# Reading mutations in a minibinder for a ferritin/DPS domain protein

The target is a ferritin/DPS protein domain-containing protein from Planctomycetia.

Target sequence: MSNPRTVYEILQLLEKYHGQRRATYSRLAGDATDAMAQILLEHLVVLEDHSLKVVQGEMQQLDPKHATYLTSGPVLSQEVTHAGDCHCAGDPTFQESLACALESDHLLDQLLHRLEGCSAAPSVLGLAKRLRDLEETKGRQIANFTRMD

Starting binder sequence: SREGLTPAERRQRRAIFEQLAIEFDNLVEDKLERLRQVKDDPEAFREARRYYNRLLQEVLERMAAL

This is the structural model for those sequences.
Amino acid sequence: MSNPRTVYEILQLLEKYHGQRRATYSRLAGDATDAMAQILLEHLVVLEDHSLKVVQGEMQQLDPKHATYLTSGPVLSQEVTHAGDCHCAGDPTFQESLACALESDHLLDQLLHRLEGCSAAPSVLGLAKRLRDLEETKGRQIANFTRMD
Amino acid sequence: SREGLTPAERRQRRAIFEQLAIEFDNLVEDKLERLRQVKDDPEAFREARRYYNRLLQEVLERMAAL
Repeated sequence: MSNPRTVYEILQLLEKYHGQRRATYSRLAGDATDAMAQILLEHLVVLEDHSLKVVQGEMQQLDPKHATYLTSGPVLSQEVTHAGDCHCAGDPTFQESLACALESDHLLDQLLHRLEGCSAAPSVLGLAKRLRDLEETKGRQIANFTRMD
Repeated sequence: SREGLTPAERRQRRAIFEQLAIEFDNLVEDKLERLRQVKDDPEAFREARRYYNRLLQEVLERMAAL
């Protein structure tokens, strides 16, 4: 388990997380036989790819050699550290796919909430807000997709 | 490939990136609205998914190119 000590290292963790989730959803979309699950997983691939691109964009704006240090590192549980790992069945139903995504999003929300407690620096607080807004928007995009009303 | 950019060029690239992220969100909303409109037509539903997923991918490619 790594304890990130800089904002850049937090972004590296998030990049790994979103890359793993995108890869997981892409694989499950190819393997799923439930048509509704395939459609949801395809949607999730697009959303995770977007999150990945946003995180990579934030990383490009930072100088790794002068990365901002956190006042204290976030305390990460094993569940949060491994949130990118897939616990979903290899041929998931729609409900199993949704549960997998919501569990992962919940763990990410815990991480982002803890980041807000790690620094009073305006740049860190601003980043934390942008990342939380991104995840809140993603949550609505998942909910709206599953309702199709 | 951000080396050699002026501060003004970096601000412009940031602004373009943020605009593309907003465009992504708008396209997701458009996708969902279209899918609701054609939910009872399986062929139109599949075509709308392919169309919007392609548009979303194009936005993501532009974000990655910055």

Every structure and outcome here is a computational prediction, with no experimental measurement behind it.

## The helical face around target His50

Q: Is V28L/L60H worth synthesizing for tighter binding? In the starting design, our first baseline, binder Val28 rests against target Gln141, and binder Leu60 against target Asp49 and His50.

A: No, it is predicted to bind worse. Leu28 meets target His43 and Leu47 instead, while His60 keeps the old partners, hydrogen-bonds to target His50 and reaches target Lys53. However, binder Phe24, Asp25 and Leu32 lose their respective contacts with target Leu47, Gln141 and Asn144. The local gains seem to come at the expense of the wider fit.

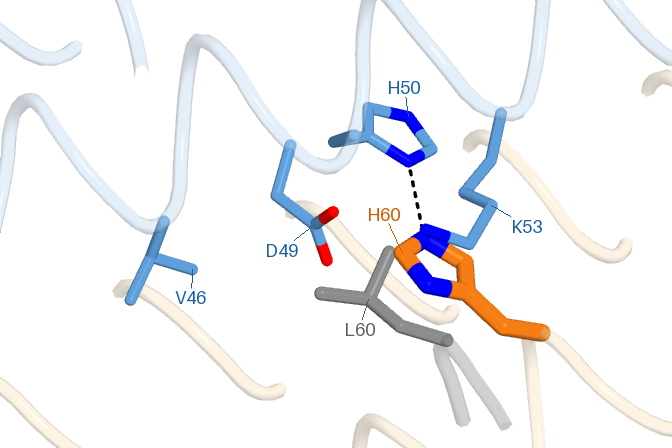
L60H beside target Val46, Asp49, His50 and Lys53, with the old side chain gray, the new one orange and target residues blue. Only one of the repeated predictions is pictured each time, with dashes for its possible hydrogen bonds; a bond that most other predictions lack is treated as absent in the text.

Q: Does F24N/L35F compromise binding? Binder Phe24 lies against target Val46, Leu47 and His50, and binder Leu35 against target Met148.

A: Yes, predicted binding suffers badly, and no reliable bound arrangement emerges. A small, polar asparagine probably cannot cover this largely nonpolar patch as a phenyl ring does, though the added bulk at binder position 35 may also matter.

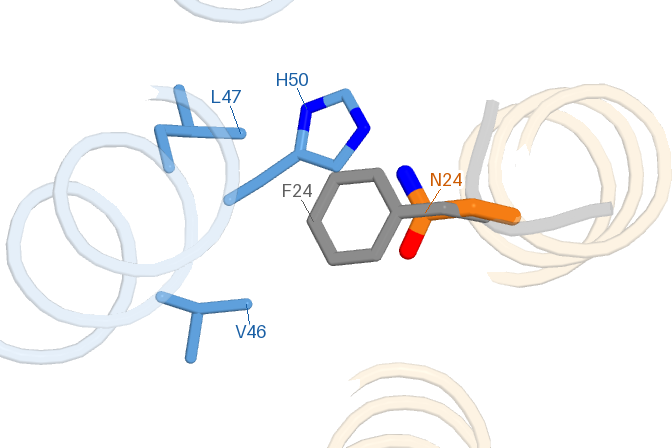
F24N, placed in the baseline pose, with target Val46, Leu47 and His50.

Q: Is M63E good or bad for binding? Met63, near the end of the binder's second helix, touches target His50 and Lys53.

A: Bad, by a wide predicted margin, and the binder has no dependable placement. Glutamate might look like a natural partner for lysine, but a nearby opposite charge does not guarantee a salt bridge. This spot likely needs methionine's nonpolar packing, and partly burying a carboxylate is costly.

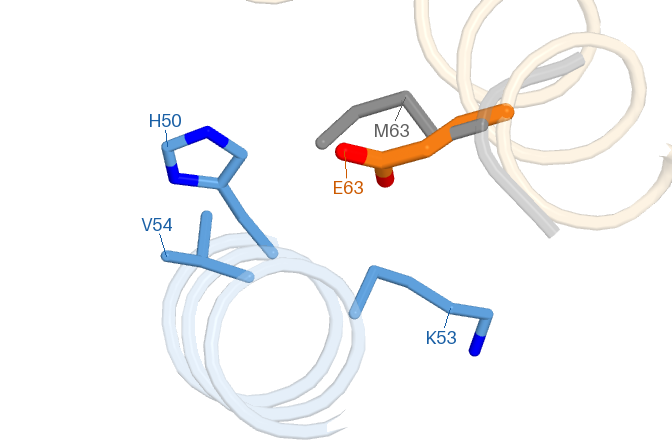
M63E, overlaid on the baseline pose, with target His50, Lys53 and Val54.

Q: Which way does F17W/K39H shift affinity? Binder Phe17 covers target Val54 and Gly57, while Lys39, in the binder's connecting loop, just grazes target Met148.

A: Downward; predicted affinity drops steeply, leaving the complex poorly defined. Tryptophan may be too large to fit against the target helix here, although its effect cannot be separated from the loop mutation.

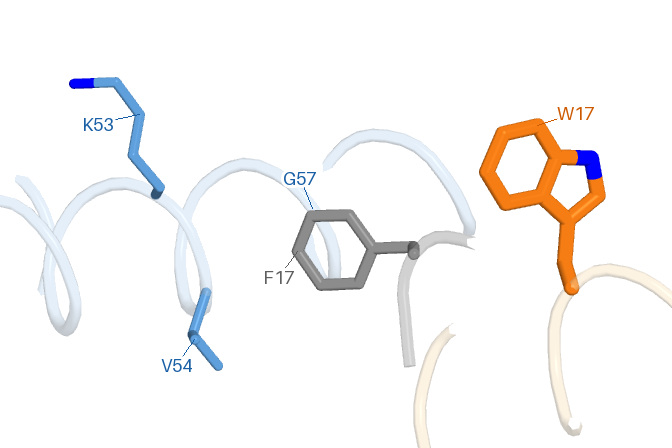
F17W, set in the baseline pose, with target Lys53, Val54 and Gly57.

## Salt bridges and hydrogen bonds along the helices

Q: Is R49Y/L56Q worth making for tighter binding? Binder Arg49 leans on target Ile39 and forms a salt bridge with target Glu42. Binder Leu56 meets target Val46.

A: No, it is expected to bind far worse, and its position on the target is uncertain. Tyrosine removes a positive charge, and glutamine puts a polar group where a hydrophobic contact was. Either could be responsible.

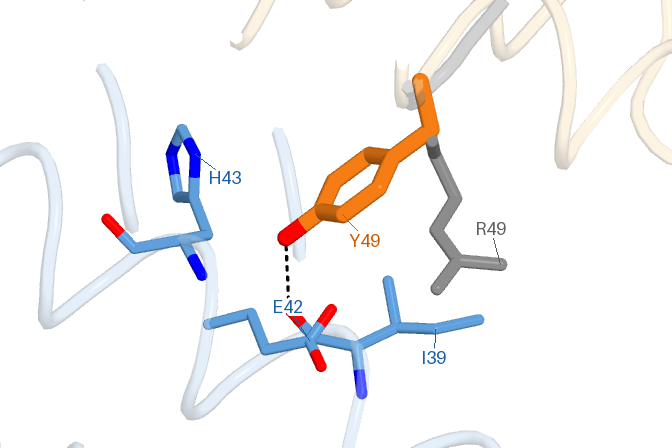
R49Y with target Ile39, Glu42 and His43.

Q: Does R36E/R49V weaken binding? Binder Arg36 lies against target Met148, and binder Arg49 engages target Ile39 and Glu42.

A: Yes, severely in the prediction, which yields no trustworthy complex. Valine is short and cannot pair with target Glu42. The binder also becomes more negative, which may suit this acidic neighbor poorly, but neither mutation is tested alone.

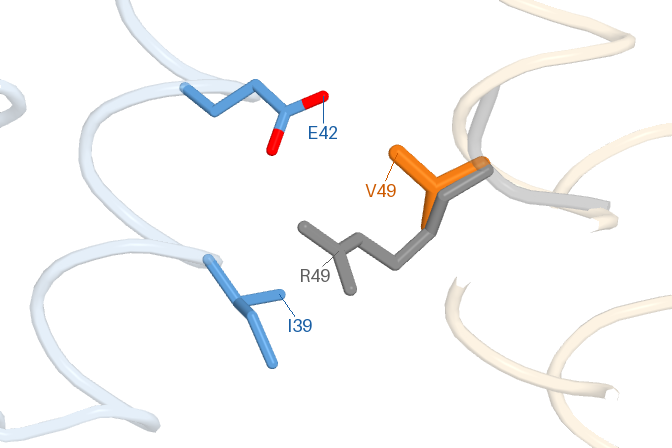
R49V, placed in the baseline pose, with target Ile39 and Glu42.

Q: Is D25N good or bad for binding? Asp25, on the binder's first helix, hydrogen-bonds to target Gln141.

A: Good; predicted binding improves, and D25N joins the baseline. Asn25 hydrogen-bonds to the same residue, so the contacts alone do not explain the gain. One possibility is that a neutral amide pays less than a carboxylate to shed water at the interface.

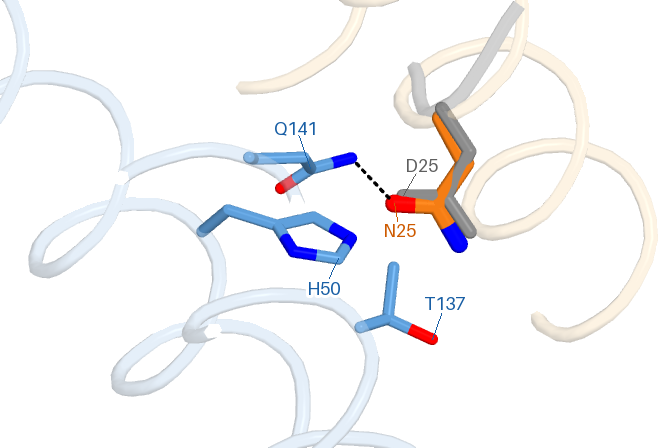
D25N with target His50, Thr137 and Gln141.

Q: In which direction does R10K/R14A move affinity? Binder Arg10 has no consistent partner. Binder Arg14 forms a salt bridge with target Glu58, packs against and hydrogen-bonds to target Gln61, and sits near the like-charged target Arg130.

A: Sharply downward, by prediction, with no convincing bound structure. Alanine cannot reproduce the side-chain interactions of binder Arg14, which makes that loss the likelier cause, though this pair cannot prove it.

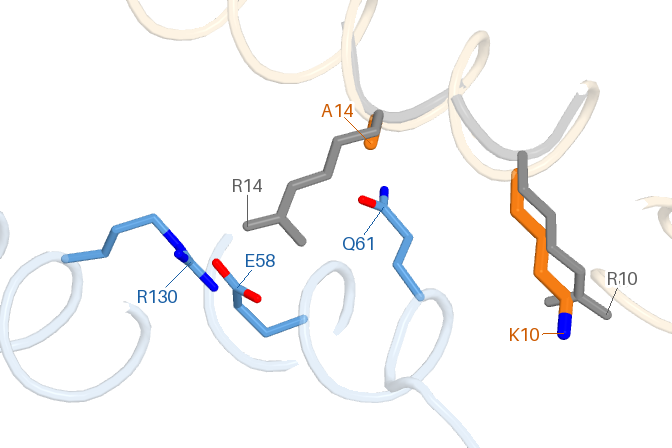
R10K/R14A, overlaid on the baseline pose, with target Glu58, Gln61 and Arg130.

## The central patch and its flanks

Q: Would R2N/A64I be worth synthesizing for a tighter grip? Binder Arg2, in the opening loop, brushes target Gln60, and binder Ala64 sits against target Lys53.

A: No, computed binding is far worse, and the binder cannot be placed with confidence. Branched isoleucine may crowd a spot that accommodates alanine, and it is less favorable in a helix. The part played by R2N is unknown.

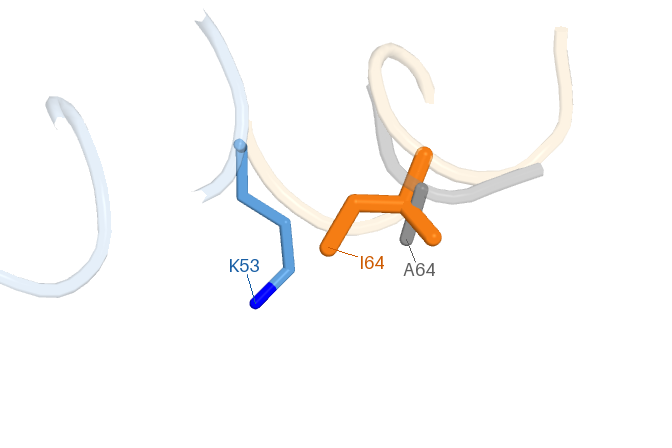
A64I, set in the baseline pose, with target Lys53.

Q: Does F24M/Q57Y compromise binding? Binder Phe24 covers target Val46, Leu47 and His50, while binder Gln57 only skims target Asp49.

A: Yes, the predicted loss is large, and no clear docking remains. Methionine is hydrophobic but lacks a broad, flat ring, so shape may matter at binder position 24. The bulky new Tyr57 could also contribute.

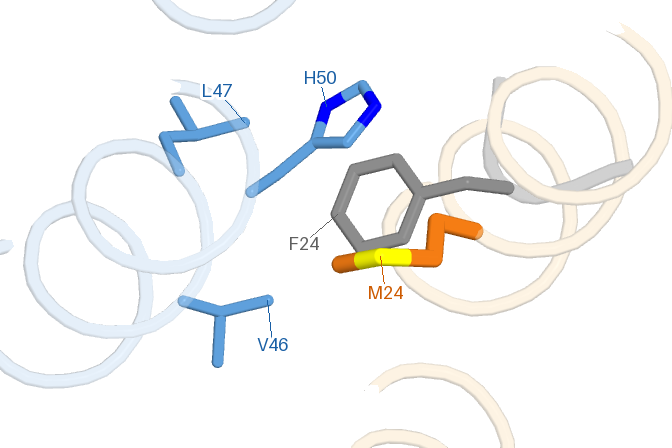
F24M with target Val46, Leu47 and His50.

Q: Is R13N/F17M good or bad for binding? On the binder's first helix, Arg13 makes no lasting contact and Phe17 rests on target Val54 and Gly57.

A: Good; modelled binding improves, and both mutations enter the baseline alongside D25N. Asn13 grazes target Gln61, and Met17 lightly touches target Lys53, Gly57 and Gln61. Binder Arg14 loses its hydrogen bond to target Gln61, so the contacts offer no obvious explanation. A slimmer, flexible side chain at binder position 17 may help the helix settle, or removing the charge at 13 may help.

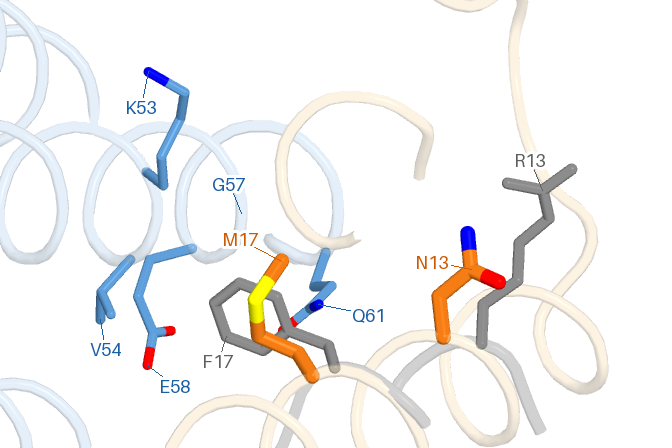
R13N/F17M with target Lys53, Val54, Gly57, Glu58 and Gln61.

Q: Which way does R14A alone shift affinity? Binder Arg14 still pairs with target Glu58 and lies against target Gln61, close to target Arg130.

A: Downward; computed affinity falls a long way, and the binding mode becomes uncertain. This time the mutation is isolated. The salt bridge and packing of the binder's arginine apparently outweigh any repulsion from target Arg130.

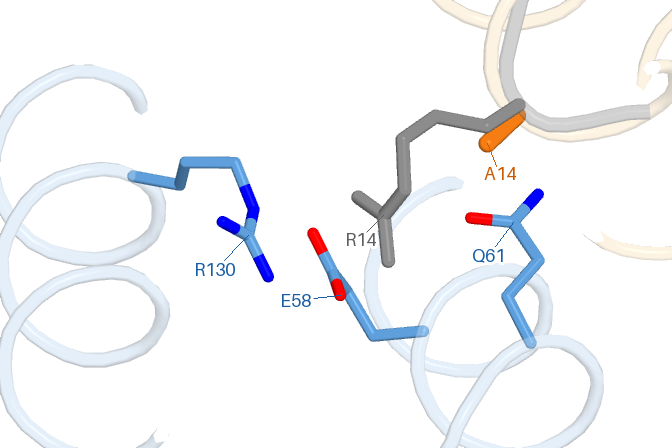
R14A, placed in the baseline pose, with target Glu58, Gln61 and Arg130.

Q: Is F24L/L32I worth making if the goal is tighter binding? Binder Phe24 meets target Val46, Leu47 and His50, and binder Leu32 now meets target Asn144, Phe145 and Met148.

A: No, it is predicted to bind much worse, without a reliable fit to the target. Both mutations preserve hydrophobicity, but one removes a ring and the other moves a branch toward the backbone. At least one site probably depends on side-chain shape.

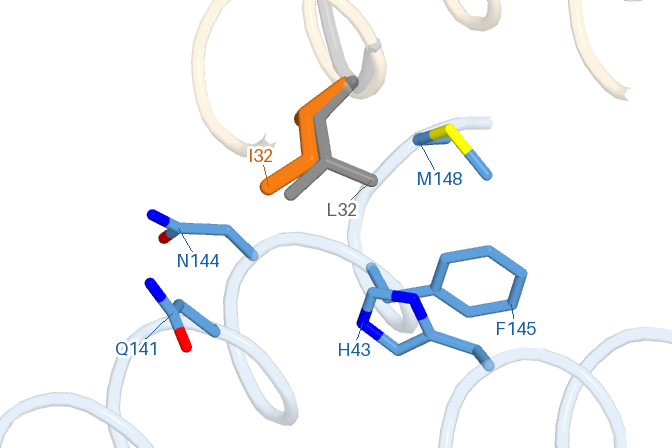
L32I, overlaid on the baseline pose, with target Asn144, Phe145 and Met148.

## The target helix from Ile39 to His50

Q: Does K31H/R49Y impair binding? Binder Lys31 hydrogen-bonds to target His43, while binder Arg49 touches target Ile39 and pairs with target Glu42.

A: Yes, modelled binding is much poorer. His31 has no steady partner, whereas Tyr49 packs against target Ile39 and Glu42 and hydrogen-bonds to the latter. That neutral bond may be a poor substitute for a salt bridge, and histidine may lack lysine's reach.

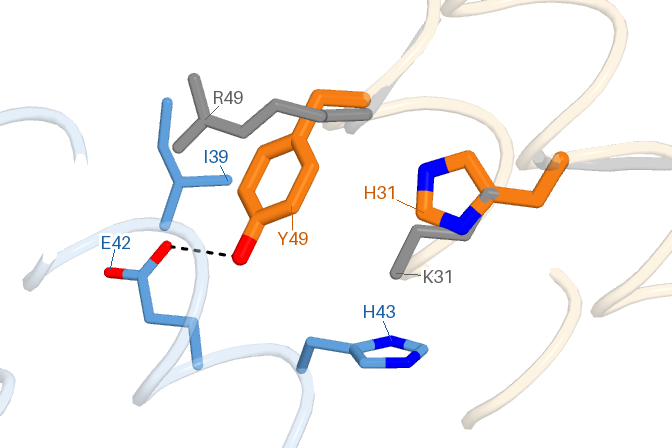
K31H/R49Y with target Ile39, Glu42 and His43.

Q: Is F45R/Q57E good or bad for binding? In this baseline, binder Phe45 and Gln57 make only glancing contact with target Ile39 and Asp49, respectively.

A: Bad; the prediction is far worse and gives no settled complex. Arginine brings charge toward a hydrophobic residue, and glutamate brings one acid toward another. Either mismatch could matter even where contact is light.

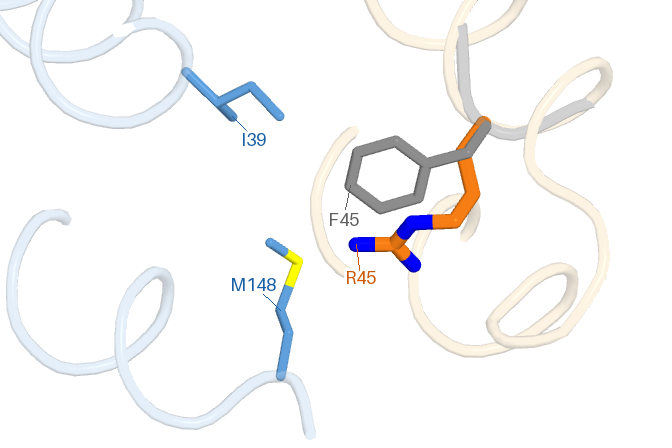
F45R, set in the baseline pose, with target Ile39 and Met148.

Q: In which direction does Q57L move affinity? Gln57, on the binder's second helix, just reaches target Asp49.

A: Downward, with a large predicted drop. The binder adopts a different pose, in which Leu57 lies against target Ala99, Leu102 and Glu103. An added hydrophobic side chain may favor a competing arrangement, so new contacts need not signal progress.

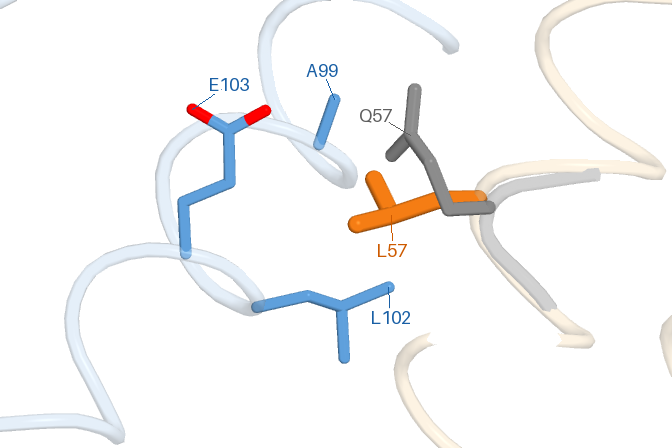
Q57L, with the earlier binder laid onto the variant's pose, beside target Ala99, Leu102 and Glu103.

Q: Does L32V/L60A merit synthesis as a tighter binder? Binder Leu32 contacts target Asn144, Phe145 and Met148, and binder Leu60 contacts target Asp49 and His50.

A: No, expected binding is far weaker, and no placement is convincing. Each mutation shortens a leucine, one on each binder helix, plausibly leaving gaps against the target. Their separate costs are unknown.

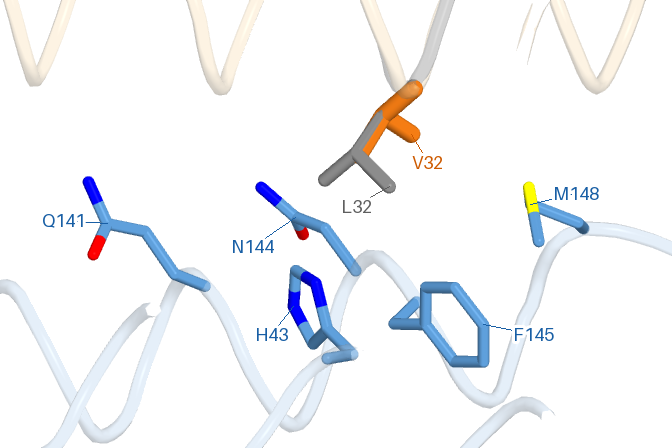
L32V, placed in the baseline pose, with target Asn144, Phe145 and Met148.

## The rim around target Gln61

Q: Does R10Y/F45M compromise binding? Binder Arg10 now rests against target Gln61, and binder Phe45 brushes target Ile39.

A: Yes, predicted binding deteriorates greatly, and the bound geometry is unresolved. A rigid tyrosine ring may suit this polar rim less well than a flexible, charged chain. Losing the ring at binder position 45 is another possible cause.

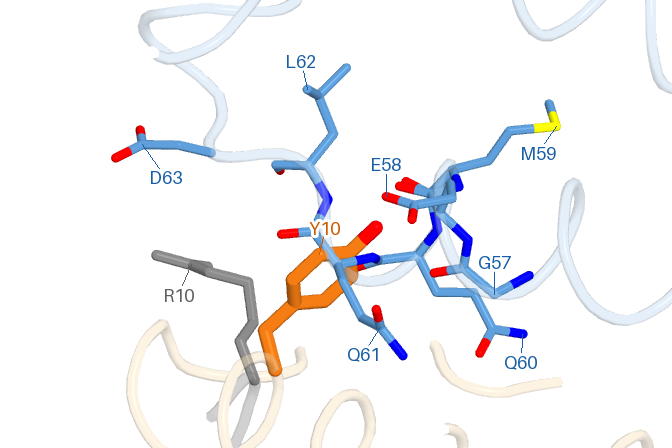
R10Y, overlaid on the baseline pose, with target Gly57 through Asp63.

Q: Is R10K/A64G good or bad for binding? Binder Arg10 lies against target Gln61, and binder Ala64 against target Lys53.

A: Good; predicted binding strengthens, and both mutations are kept. Lys10 packs against target Gln61 and hydrogen-bonds with it, involving the backbone of each residue. Gly64 only grazes target Lys53. Elsewhere, binder Leu5 gains packing and binder Asn13 a hydrogen bond with target Gln60, while binder Lys39 meets target Asp149.

The smaller residues may let the binder seat more closely, though neither earns the credit alone. The result also supports R14A as the likely problem in R10K/R14A.

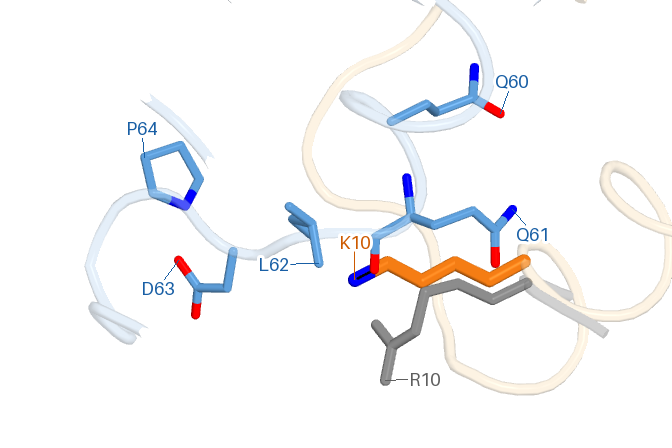
R10K with target Gln60, Gln61, Leu62, Asp63 and Pro64.

## The whole interface

The best design carries R10K/R13N/F17M/D25N/A64G. It is predicted to bind far better than the start, with a confidently modelled interface.

Final binder sequence: SREGLTPAEKRQNRAIMEQLAIEFNNLVEDKLERLRQVKDDPEAFREARRYYNRLLQEVLERMGAL

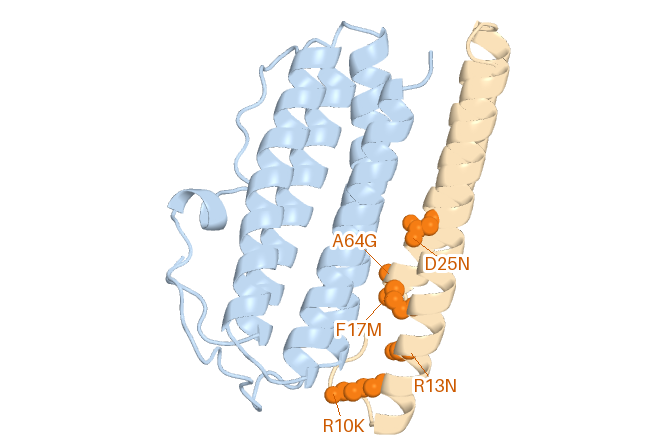
The final complex, with the target pale blue, the binder pale orange and side chains that differ from the start as orange spheres.

The predictions favor a closely fitted hydrophobic face. Binder position 24 appears to need an aromatic ring over target Val46, Leu47 and His50, supported by binder Leu56, Leu60 and Met63 along the same target helix and by binder Phe45 at target Ile39. Binder Leu32 and Leu35 cover target Asn144, Phe145 and Met148. Of these binder positions, only 63 is tested alone.

Around that face, they favor long, positive side chains: binder Arg14 at target Glu58 most clearly, then binder Arg49 at target Glu42 and binder Lys31 at target His43. Opposite target Gln141, a neutral amide at binder position 25 is preferred to an acid. Paired mutations also support polar binder residues Lys10 and Asn13 near target Gln61 and Gln60, a flexible methionine at binder position 17 and a very small residue at 64.

On the binder, the predictions argue against removing Arg14, putting an acid at 63 or placing leucine at 57. More tentatively, they discourage adding bulk at 17 or 64, removing the positive charges at 31 and 49, and shortening or reshaping the central hydrophobic side chains.